Side-chain swaps in an antibody Fv against an HMA domain-containing protein

The target was an HMA domain-containing protein from Pentapetalae.

Target sequence: MANVVELKVGLHCDECIKKILRAIKKIEDIETYDIDKQLSKVTVTGNVTTEEVIKVIHKVGKQASNWGQQEPSADNCYSYSV

Starting Fv, numbered sequentially along each chain: VH: QVQLTESGPGLVAPSQSLSITCTVSGFLLDIDVLHWVRQPPGKGLEWLVVIDFEDDEDYNSALKSRLSISKDNSKSQVFLKMNSLQTDDTAMYYCARGHAMEYWGQGTTLTVSS VL: DIELTQSPATLSVTPGDSVSLSCRASQSSSKIYHWYQQKSHESPRLLIKYISRRESGIPSRFSGSGSGTDFTLSINSVETEDFGMYFCQQARGNSATFGGGTKLEIK

Predicted complex (target, then binder):
């Protein structure tokens, strides 16, 4: 079953974004993925469920919720660059 | 703000090779996908090739033997190469960013003529 | 290989008319379809992604629908700025196929 999964995810820096994208791309049934940094939105399509994608994002240390749900934002991205 | 700018040779003789550059700004090339699309004069859009943030490539199957794509993240550039040019390769060549091609460059014209 | 057939090739209408543009796929290999508008001398512009989701800034008179191999872009009450070319696109993974386009022109 091909679905469109839209999530709200804290996207503070480019290193956080790369970490999320690598994790999402490893999901076997993924077709596409997209990041909108300004909206803090992650969109994923494929034979996946919202719960599967949320679990993958949680494993890399980021909070994720359905687009349109509110969750407290507690995540921070750490960068060692100047 | 996202910007894409194509640059290329303009006019090329048949049987030669094309090299076109897409220079990008306002996003990190190492976290997105980039497509090349062409449009012959007065005709529709033809998808050519895509490269993603991990350098995975997919090609239009009809043109795969003549196309290659590469990128240089440090220069924020993506390169299209097409070999064995013919007159029907005359077209506007666009680069576009995103899986749904949300952002497009202005295009660069290639004319293949003797 | 996937072919997308757009019909009609040309659609002549008066501003205020409502229209539907058709996109038909030769096989049902993907459920990911996008619609683009291209006005004269401009680059394509994304209108609708994932069959029915309007891109930010696109007027609500544009809507998309469809399933299987048959997809439709609808424009309620065409405005003068809407005339131009419309392309559908099927996406599969990272790859893409465009339809041949429909020209929307003033009657």
């Amino acid at each position: 079953m091909a679905n469109v999964v839209e999530l709200k995810v804290g996207l503070h820096c480019d290193e956080c974004i790369k970490k999320i994208l690598r994790a999402i791309k490893k999901i076997e049934d993924i077709e596409t993925y997209d990041i909108d940094k300004q909206l803090s939105k992650v969109t994923v399509t494929g034979n996946v469920t919202t719960e599967e994608v949320i679990k993958v994002i949680h494993k890399v240390g980021k909070q994720a919720s359905n687009w349109g749900q509110q969750e407290p934002s507690a995540d921070n991205c750490y960068s060692y660059s100047v | 703000q996202v910007q894409l700018t194509e640059s290329g040779p303009g006019l090329v003789a048949p049987s030669q090779s094309l090299s076109i550059t897409c220079t990008v700004s306002g996003f990190l090339l190492d976290i997105d996908v980039l497509h090349w699309v062409r449009q012959p004069p007065g005709k529709g859009l033809e998808w050519l090739v895509v490269i993603d943030f991990e350098d995975d490539e997919d090609y239009n199957s009809a043109l795969k033997s003549r196309l290659s794509i590469s990128k240089d993240n440090s220069k924020s550039q993506v390169f299209l190469k097409m070999n064995s040019l013919q007159t029907d390769d005359t077209a506007m060549y666009y680069c576009a960013r995103g899986h749904a091609m949300e952002y497009w460059g202005q295009g660069t014209t290639l004319t293949v003529s003797s | 290989d996937i072919e997308l057939t757009q019909s009609p090739a040309t659609l002549s209408v008066t501003p205020g008319d409502s229209v539907s543009l058709s996109c038909r796929a030769s096989q049902s290999s993907s459920k990911i379809y996008h619609w683009y508008q291209q006005k004269s001398h401009e680059s394509p512009r994304l209108l609708i992604k994932y069959i029915s989701r309007r891109e930010s800034g696109i007027p609500s008179r544009f809507s998309g629908s469809g399933s299987g191999t048959d997809f439709t872009l609808s424009i309620n009450s065409v405005e003068t700025e809407d005339f131009g070319m419309y392309f559908c696109q099927q996406a599969r993974g990272n790859s893409a196929t465009f339809g041949g386009g429909t020209k929307l022109e003033i009657k």

All structures and binding effects here were computed, and only experiments could confirm them.

1. Swapping V to M at VH position 33 appeared beneficial to predicted binding. This CDR-H1 valine had made no steady contact, whereas methionine packed against target Y33, probably because its longer, flexible side chain could reach the ring. The backbone of VL G93 also gained a hydrogen bond to target E31. This variant became the reference, the design to beat.

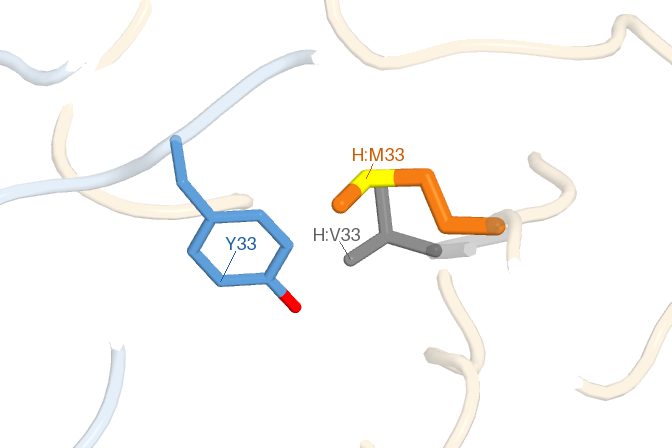
V to M at VH position 33 beside target Y33, with the old side chain gray, the new one orange and the target blue. Throughout, dashed lines are the polar contacts of just the one model drawn; only those that persist from model to model count as bonds in the text.

2. A variant with F to Y at VH position 53 and I to Q at VL position 32 was far inferior to the reference in predicted binding. VH F53 had nestled against target L21, R22, K25 and Y33, and VL I32 against target E31 and T45. The variant could not be placed reliably. Both swaps put polar groups into packing sites, but neither could be blamed alone.

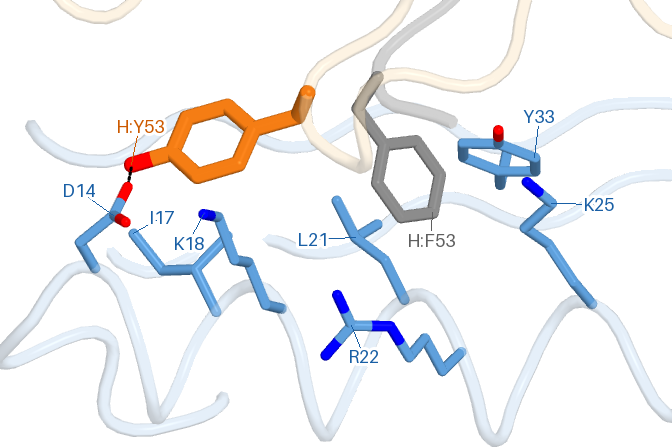
F to Y at VH position 53, with target L21, R22, K25 and Y33.

3. The sequence with N to F at VL position 94 was predicted to bind about as tightly as the reference. In CDR-L3, a hydrogen bond to target T32 gave way to packing on target T32 and Y33, while VL K31 reached target M1. The trade seemed even, and the swap was not kept.

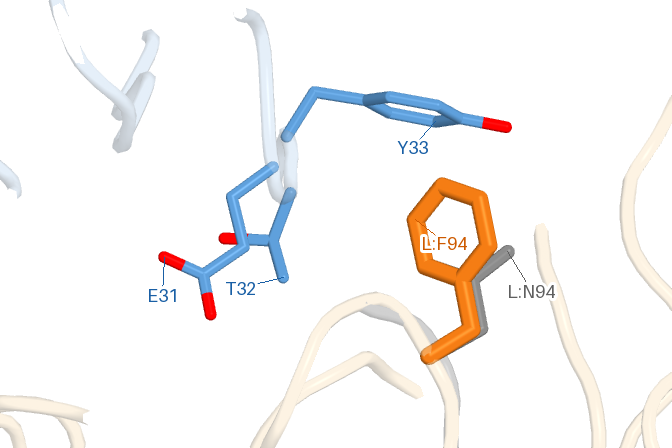
N to F at VL position 94, with target E31, T32 and Y33.

4. The Fv bearing D to E at VH position 52 was expected to hold the target far less well. This CDR-H2 aspartate had formed a salt bridge with target K25 and a hydrogen bond to target Y33. Glutamate preserved the charge but yielded no dependable model of the complex, suggesting that length mattered here.

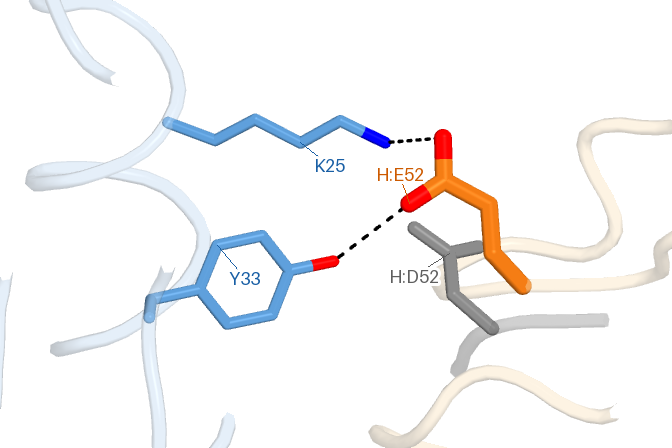
D to E at VH position 52, with target K25 and Y33.

5. Combining D to E at VH position 30 with H to D at VH position 99 appeared highly detrimental to modelled binding. VH D30 had paired with target K18, while VH H99 had hydrogen-bonded to target T32 and rested against T32 and D34. The variant's placement was uncertain. A new acid beside target D34 might have been repelled, though the swaps were not separated.

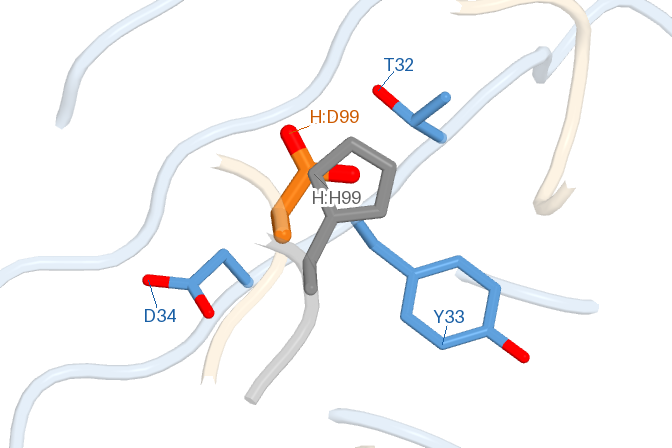
H to D at VH position 99, with target T32, Y33 and D34.

6. The variant with R to K at VL position 53 and N to P at VL position 94 proved inferior in computed binding. Lysine maintained the salt bridge to target E6, while proline gave up the hydrogen bond to target T32. Phenylalanine had shed that bond harmlessly, so proline's rigidity or lack of compensating packing was a possible cause, as was the lysine.

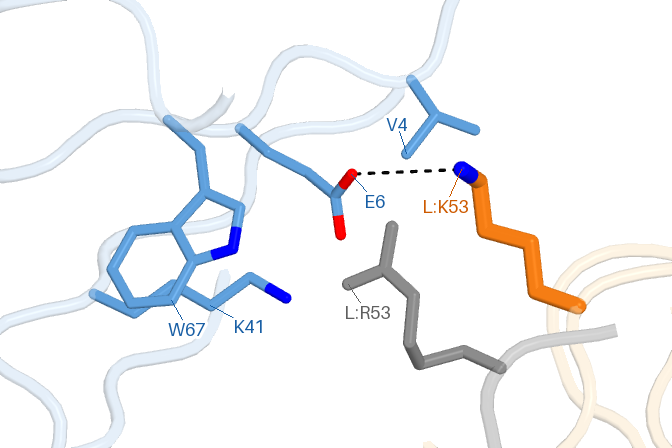
R to K at VL position 53, with target V4, E6 and K41.

7. With D to A at VH position 30, predicted affinity was essentially unchanged. Alanine only grazed target K18, where aspartate had packed and formed a salt bridge. VH E54 gained packing on target R22, and VH H99 lost it on target D34. The bridge to K18 seemed dispensable, but the reference stayed.

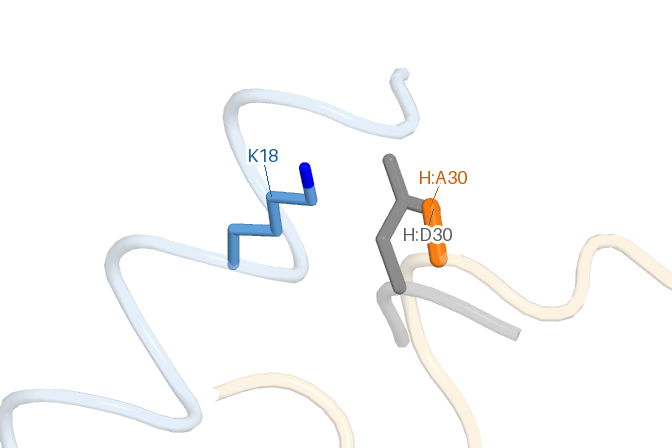
D to A at VH position 30, with target K18.

8. The Fv bearing K to Y at VL position 31 was expected to stick about as well as the reference. Lysine had only brushed target A2. Tyrosine packed on target E31, and VL S30 met target A2, but VL I32 lost its hold on E31. CDR-L1 apparently just redistributed its contacts, and the swap was dropped.

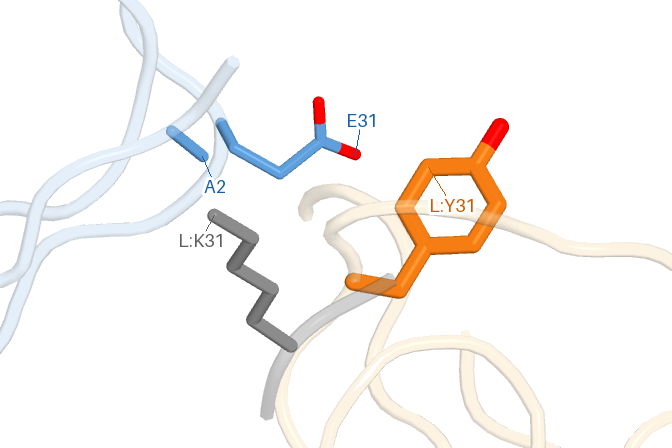
K to Y at VL position 31, with target A2 and E31.

9. Swapping E to T at VH position 54 appeared detrimental to predicted binding. Glutamate had bridged to both R22 and K25 on the target helix. The threonine variant had no trustworthy pose, but a short, neutral side chain would be ill suited to replace those charge pairs.

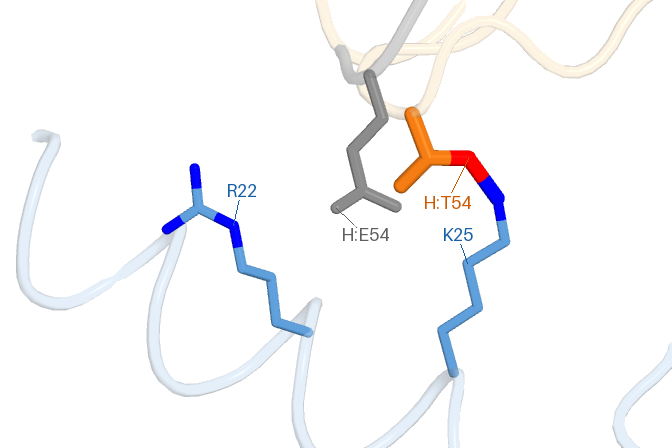
E to T at VH position 54, with target R22 and K25.

10. The variant with D to N at VH position 56 was far inferior in modelled binding. Aspartate had formed a salt bridge with target K25, and asparagine left the Fv's position unresolved. Because the two residues are nearly the same size, the missing charge was the likely cause.

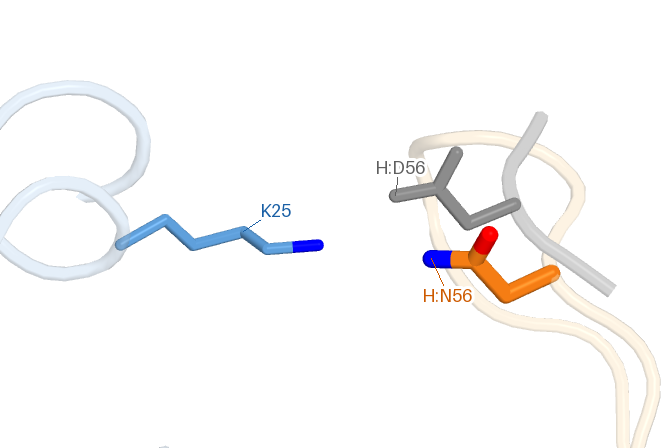
D to N at VH position 56, with target K25.

11. The sequence containing E to T at VH position 57 was predicted to bind more tightly. Neither residue steadily touched the target, and VL I32 even lost its packing on target E31, so the contacts did not explain the gain. This became the new reference.

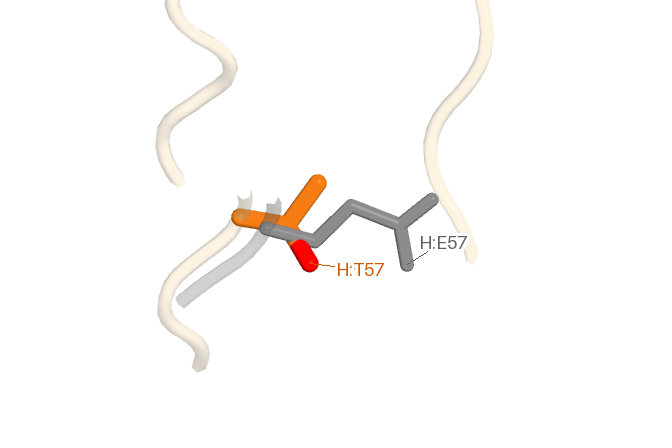
E to T at VH position 57, with no target residue near enough to draw.

12. The Fv bearing D to Y at VH position 32 and H to N at VH position 99 was expected to grip the target far better. Aspartate had lacked a steady partner, whereas tyrosine packed on target I35 and hydrogen-bonded to the backbone of target K37. VH N99 still lay against target T32 and D34, and both it and VH A100 now hydrogen-bonded to D34 through their backbones. VH I31 reached target I35 and VH F53 reached target K18, while contacts of VH L28 with target D14 and VL N94 with target T32 disappeared. Together, the swaps seemed to seat the Fv more snugly along the target strand, and both entered the reference.

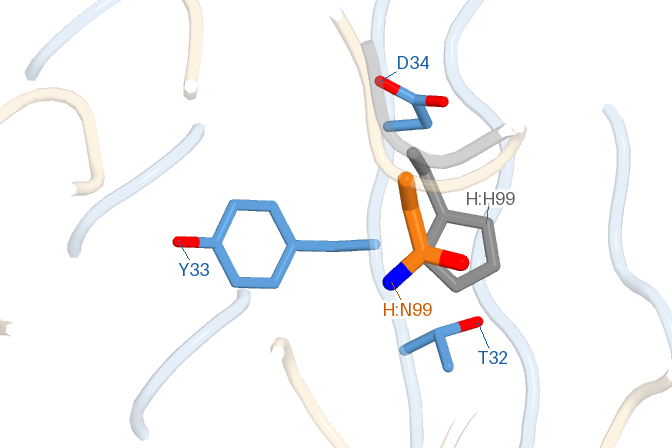
H to N at VH position 99, with target T32, Y33 and D34.

13. Swapping E to D at VH position 54 appeared detrimental to computed binding. The shorter acid held on to target K25 but no longer bridged to target R22. Among other rearrangements, VL K31 lost a salt bridge to target E31. Alongside the threonine result, this suggested that the position needed reach as well as charge.

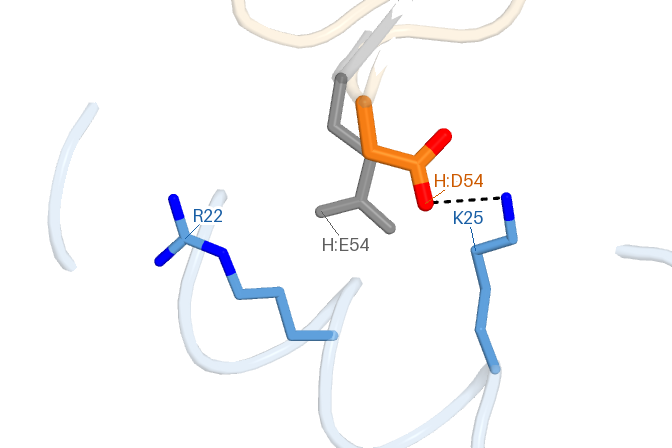
E to D at VH position 54, with target R22 and K25.

14. The variant pairing E to D at VH position 54 with I to L at VL position 32 was inferior to the reference in predicted binding. Leucine kept the packing on target T45 and added target E31, but the VH bridge to target R22 and the VL K31 bridge to target E31 were again missing. The extra packing evidently did not make up for the shorter acid.

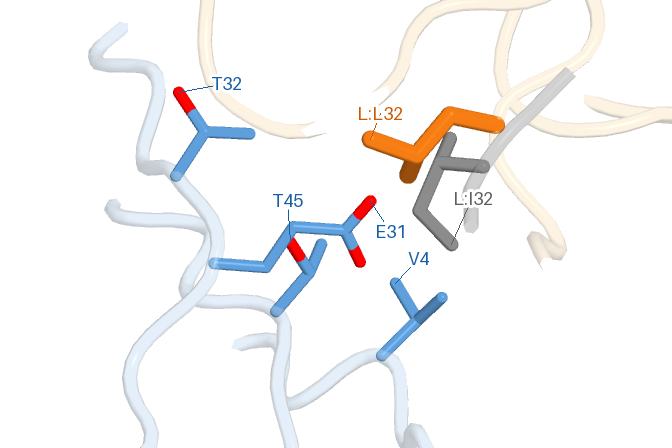
I to L at VL position 32, with target V4, E31, T32 and T45.

15. The sequence with Y to E at VH position 32 was predicted to bind far more loosely. Glutamate scarcely reached target I35 and lost the hydrogen bond to the backbone of target K37. The Fv shifted, and the backbone bonds from VH N99 and A100 to target D34 broke. New hydrogen bonds to target T32 and Y33 apparently could not compensate.

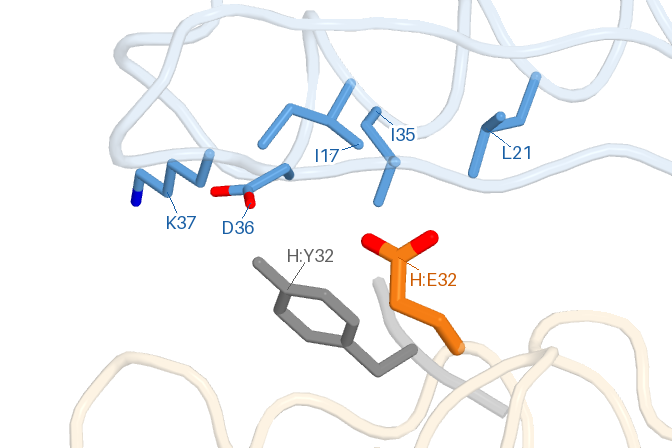
Y to E at VH position 32, with target I35, D36 and K37.

16. The Fv bearing D to E at VH position 52 and S to P at VL position 95 was expected to stick less well. Glutamate kept the hydrogen bond to target Y33 but lost the salt bridge to target K25, and VH A100 let go of target D34. Neither residue at VL position 95 made steady contact. Given its earlier solo result, glutamate was the likelier cause.

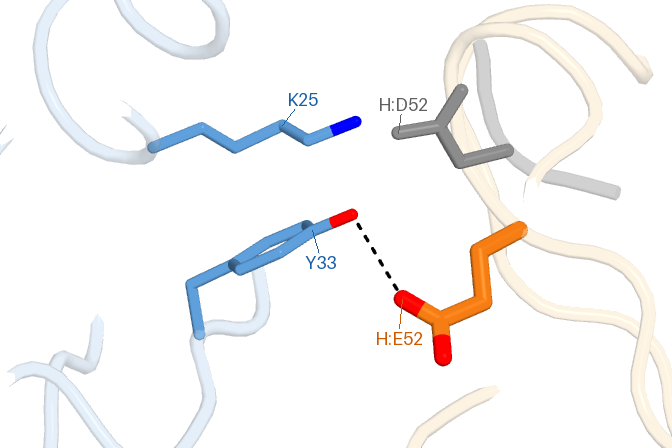
D to E at VH position 52, with target K25 and Y33.

17. Swapping Y to N at VH position 32 appeared highly detrimental to modelled binding. Asparagine hardly met target I35 and missed target K37. The pose moved, separating VH I31 from target I35 and breaking the backbone bond from VH N99 to target D34. Since a neutral residue suffered like glutamate, losing tyrosine's ring and hydroxyl probably mattered more than charge.

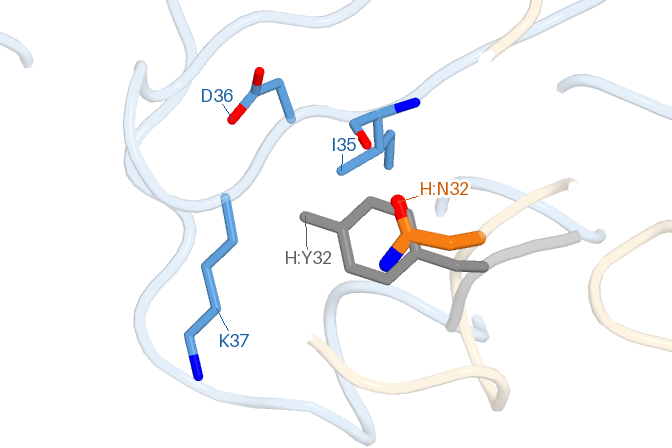
Y to N at VH position 32, with target I35, D36 and K37.

18. The variant with D to A at VH position 30, now on the updated reference, was indistinguishable from it in predicted binding. Alanine again gave up the packing and salt bridge with target K18, at no evident cost. The reference was retained.

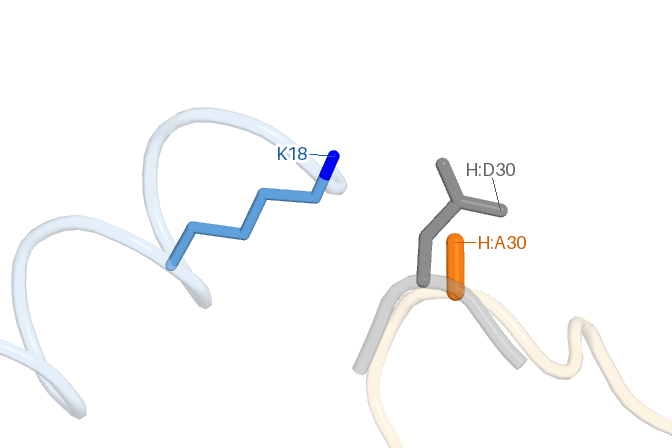
D to A at VH position 30, with target K18.

The best design was variant 12, with a confidently modelled interface and far better predicted binding than the start. It carried four VH swaps: D to Y at position 32, V to M at 33, E to T at 57 and H to N at 99.

Final Fv: VH: QVQLTESGPGLVAPSQSLSITCTVSGFLLDIYMLHWVRQPPGKGLEWLVVIDFEDDTDYNSALKSRLSISKDNSKSQVFLKMNSLQTDDTAMYYCARGNAMEYWGQGTTLTVSS VL: DIELTQSPATLSVTPGDSVSLSCRASQSSSKIYHWYQQKSHESPRLLIKYISRRESGIPSRFSGSGSGTDFTLSINSVETEDFGMYFCQQARGNSATFGGGTKLEIK

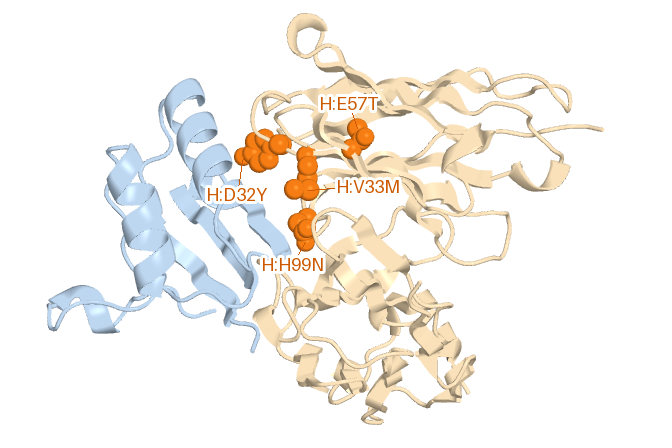
The final complex, with the target pale blue, the Fv pale orange and side chains that differ from the start as orange spheres.

Against this target, the predictions favored acids of the right length facing target R22 and K25: aspartate at VH 52 and 56, and glutamate at VH 54, flanking the nonpolar ring of VH F53. Along the target strand, they favored tyrosine at VH 32 for target I35 and K37, and methionine at VH 33 for target Y33. Asparagine at VH 99, judged only in company with that tyrosine, fitted beside target D34. Threonine at VH 57 was preferred for reasons unexplained. VL I32, Y50 and R53 met target V4, E6, T43 and T45, and no VL swap earned a place. VH 30 tolerated alanine, while VL 31 and 94 tolerated aromatic rings. The changes to avoid, by these predictions, were neutralizing or resizing the acids around target K25, putting smaller polar residues at VH 32 and, less certainly, adding polarity at VH 53 or an acid near target D34.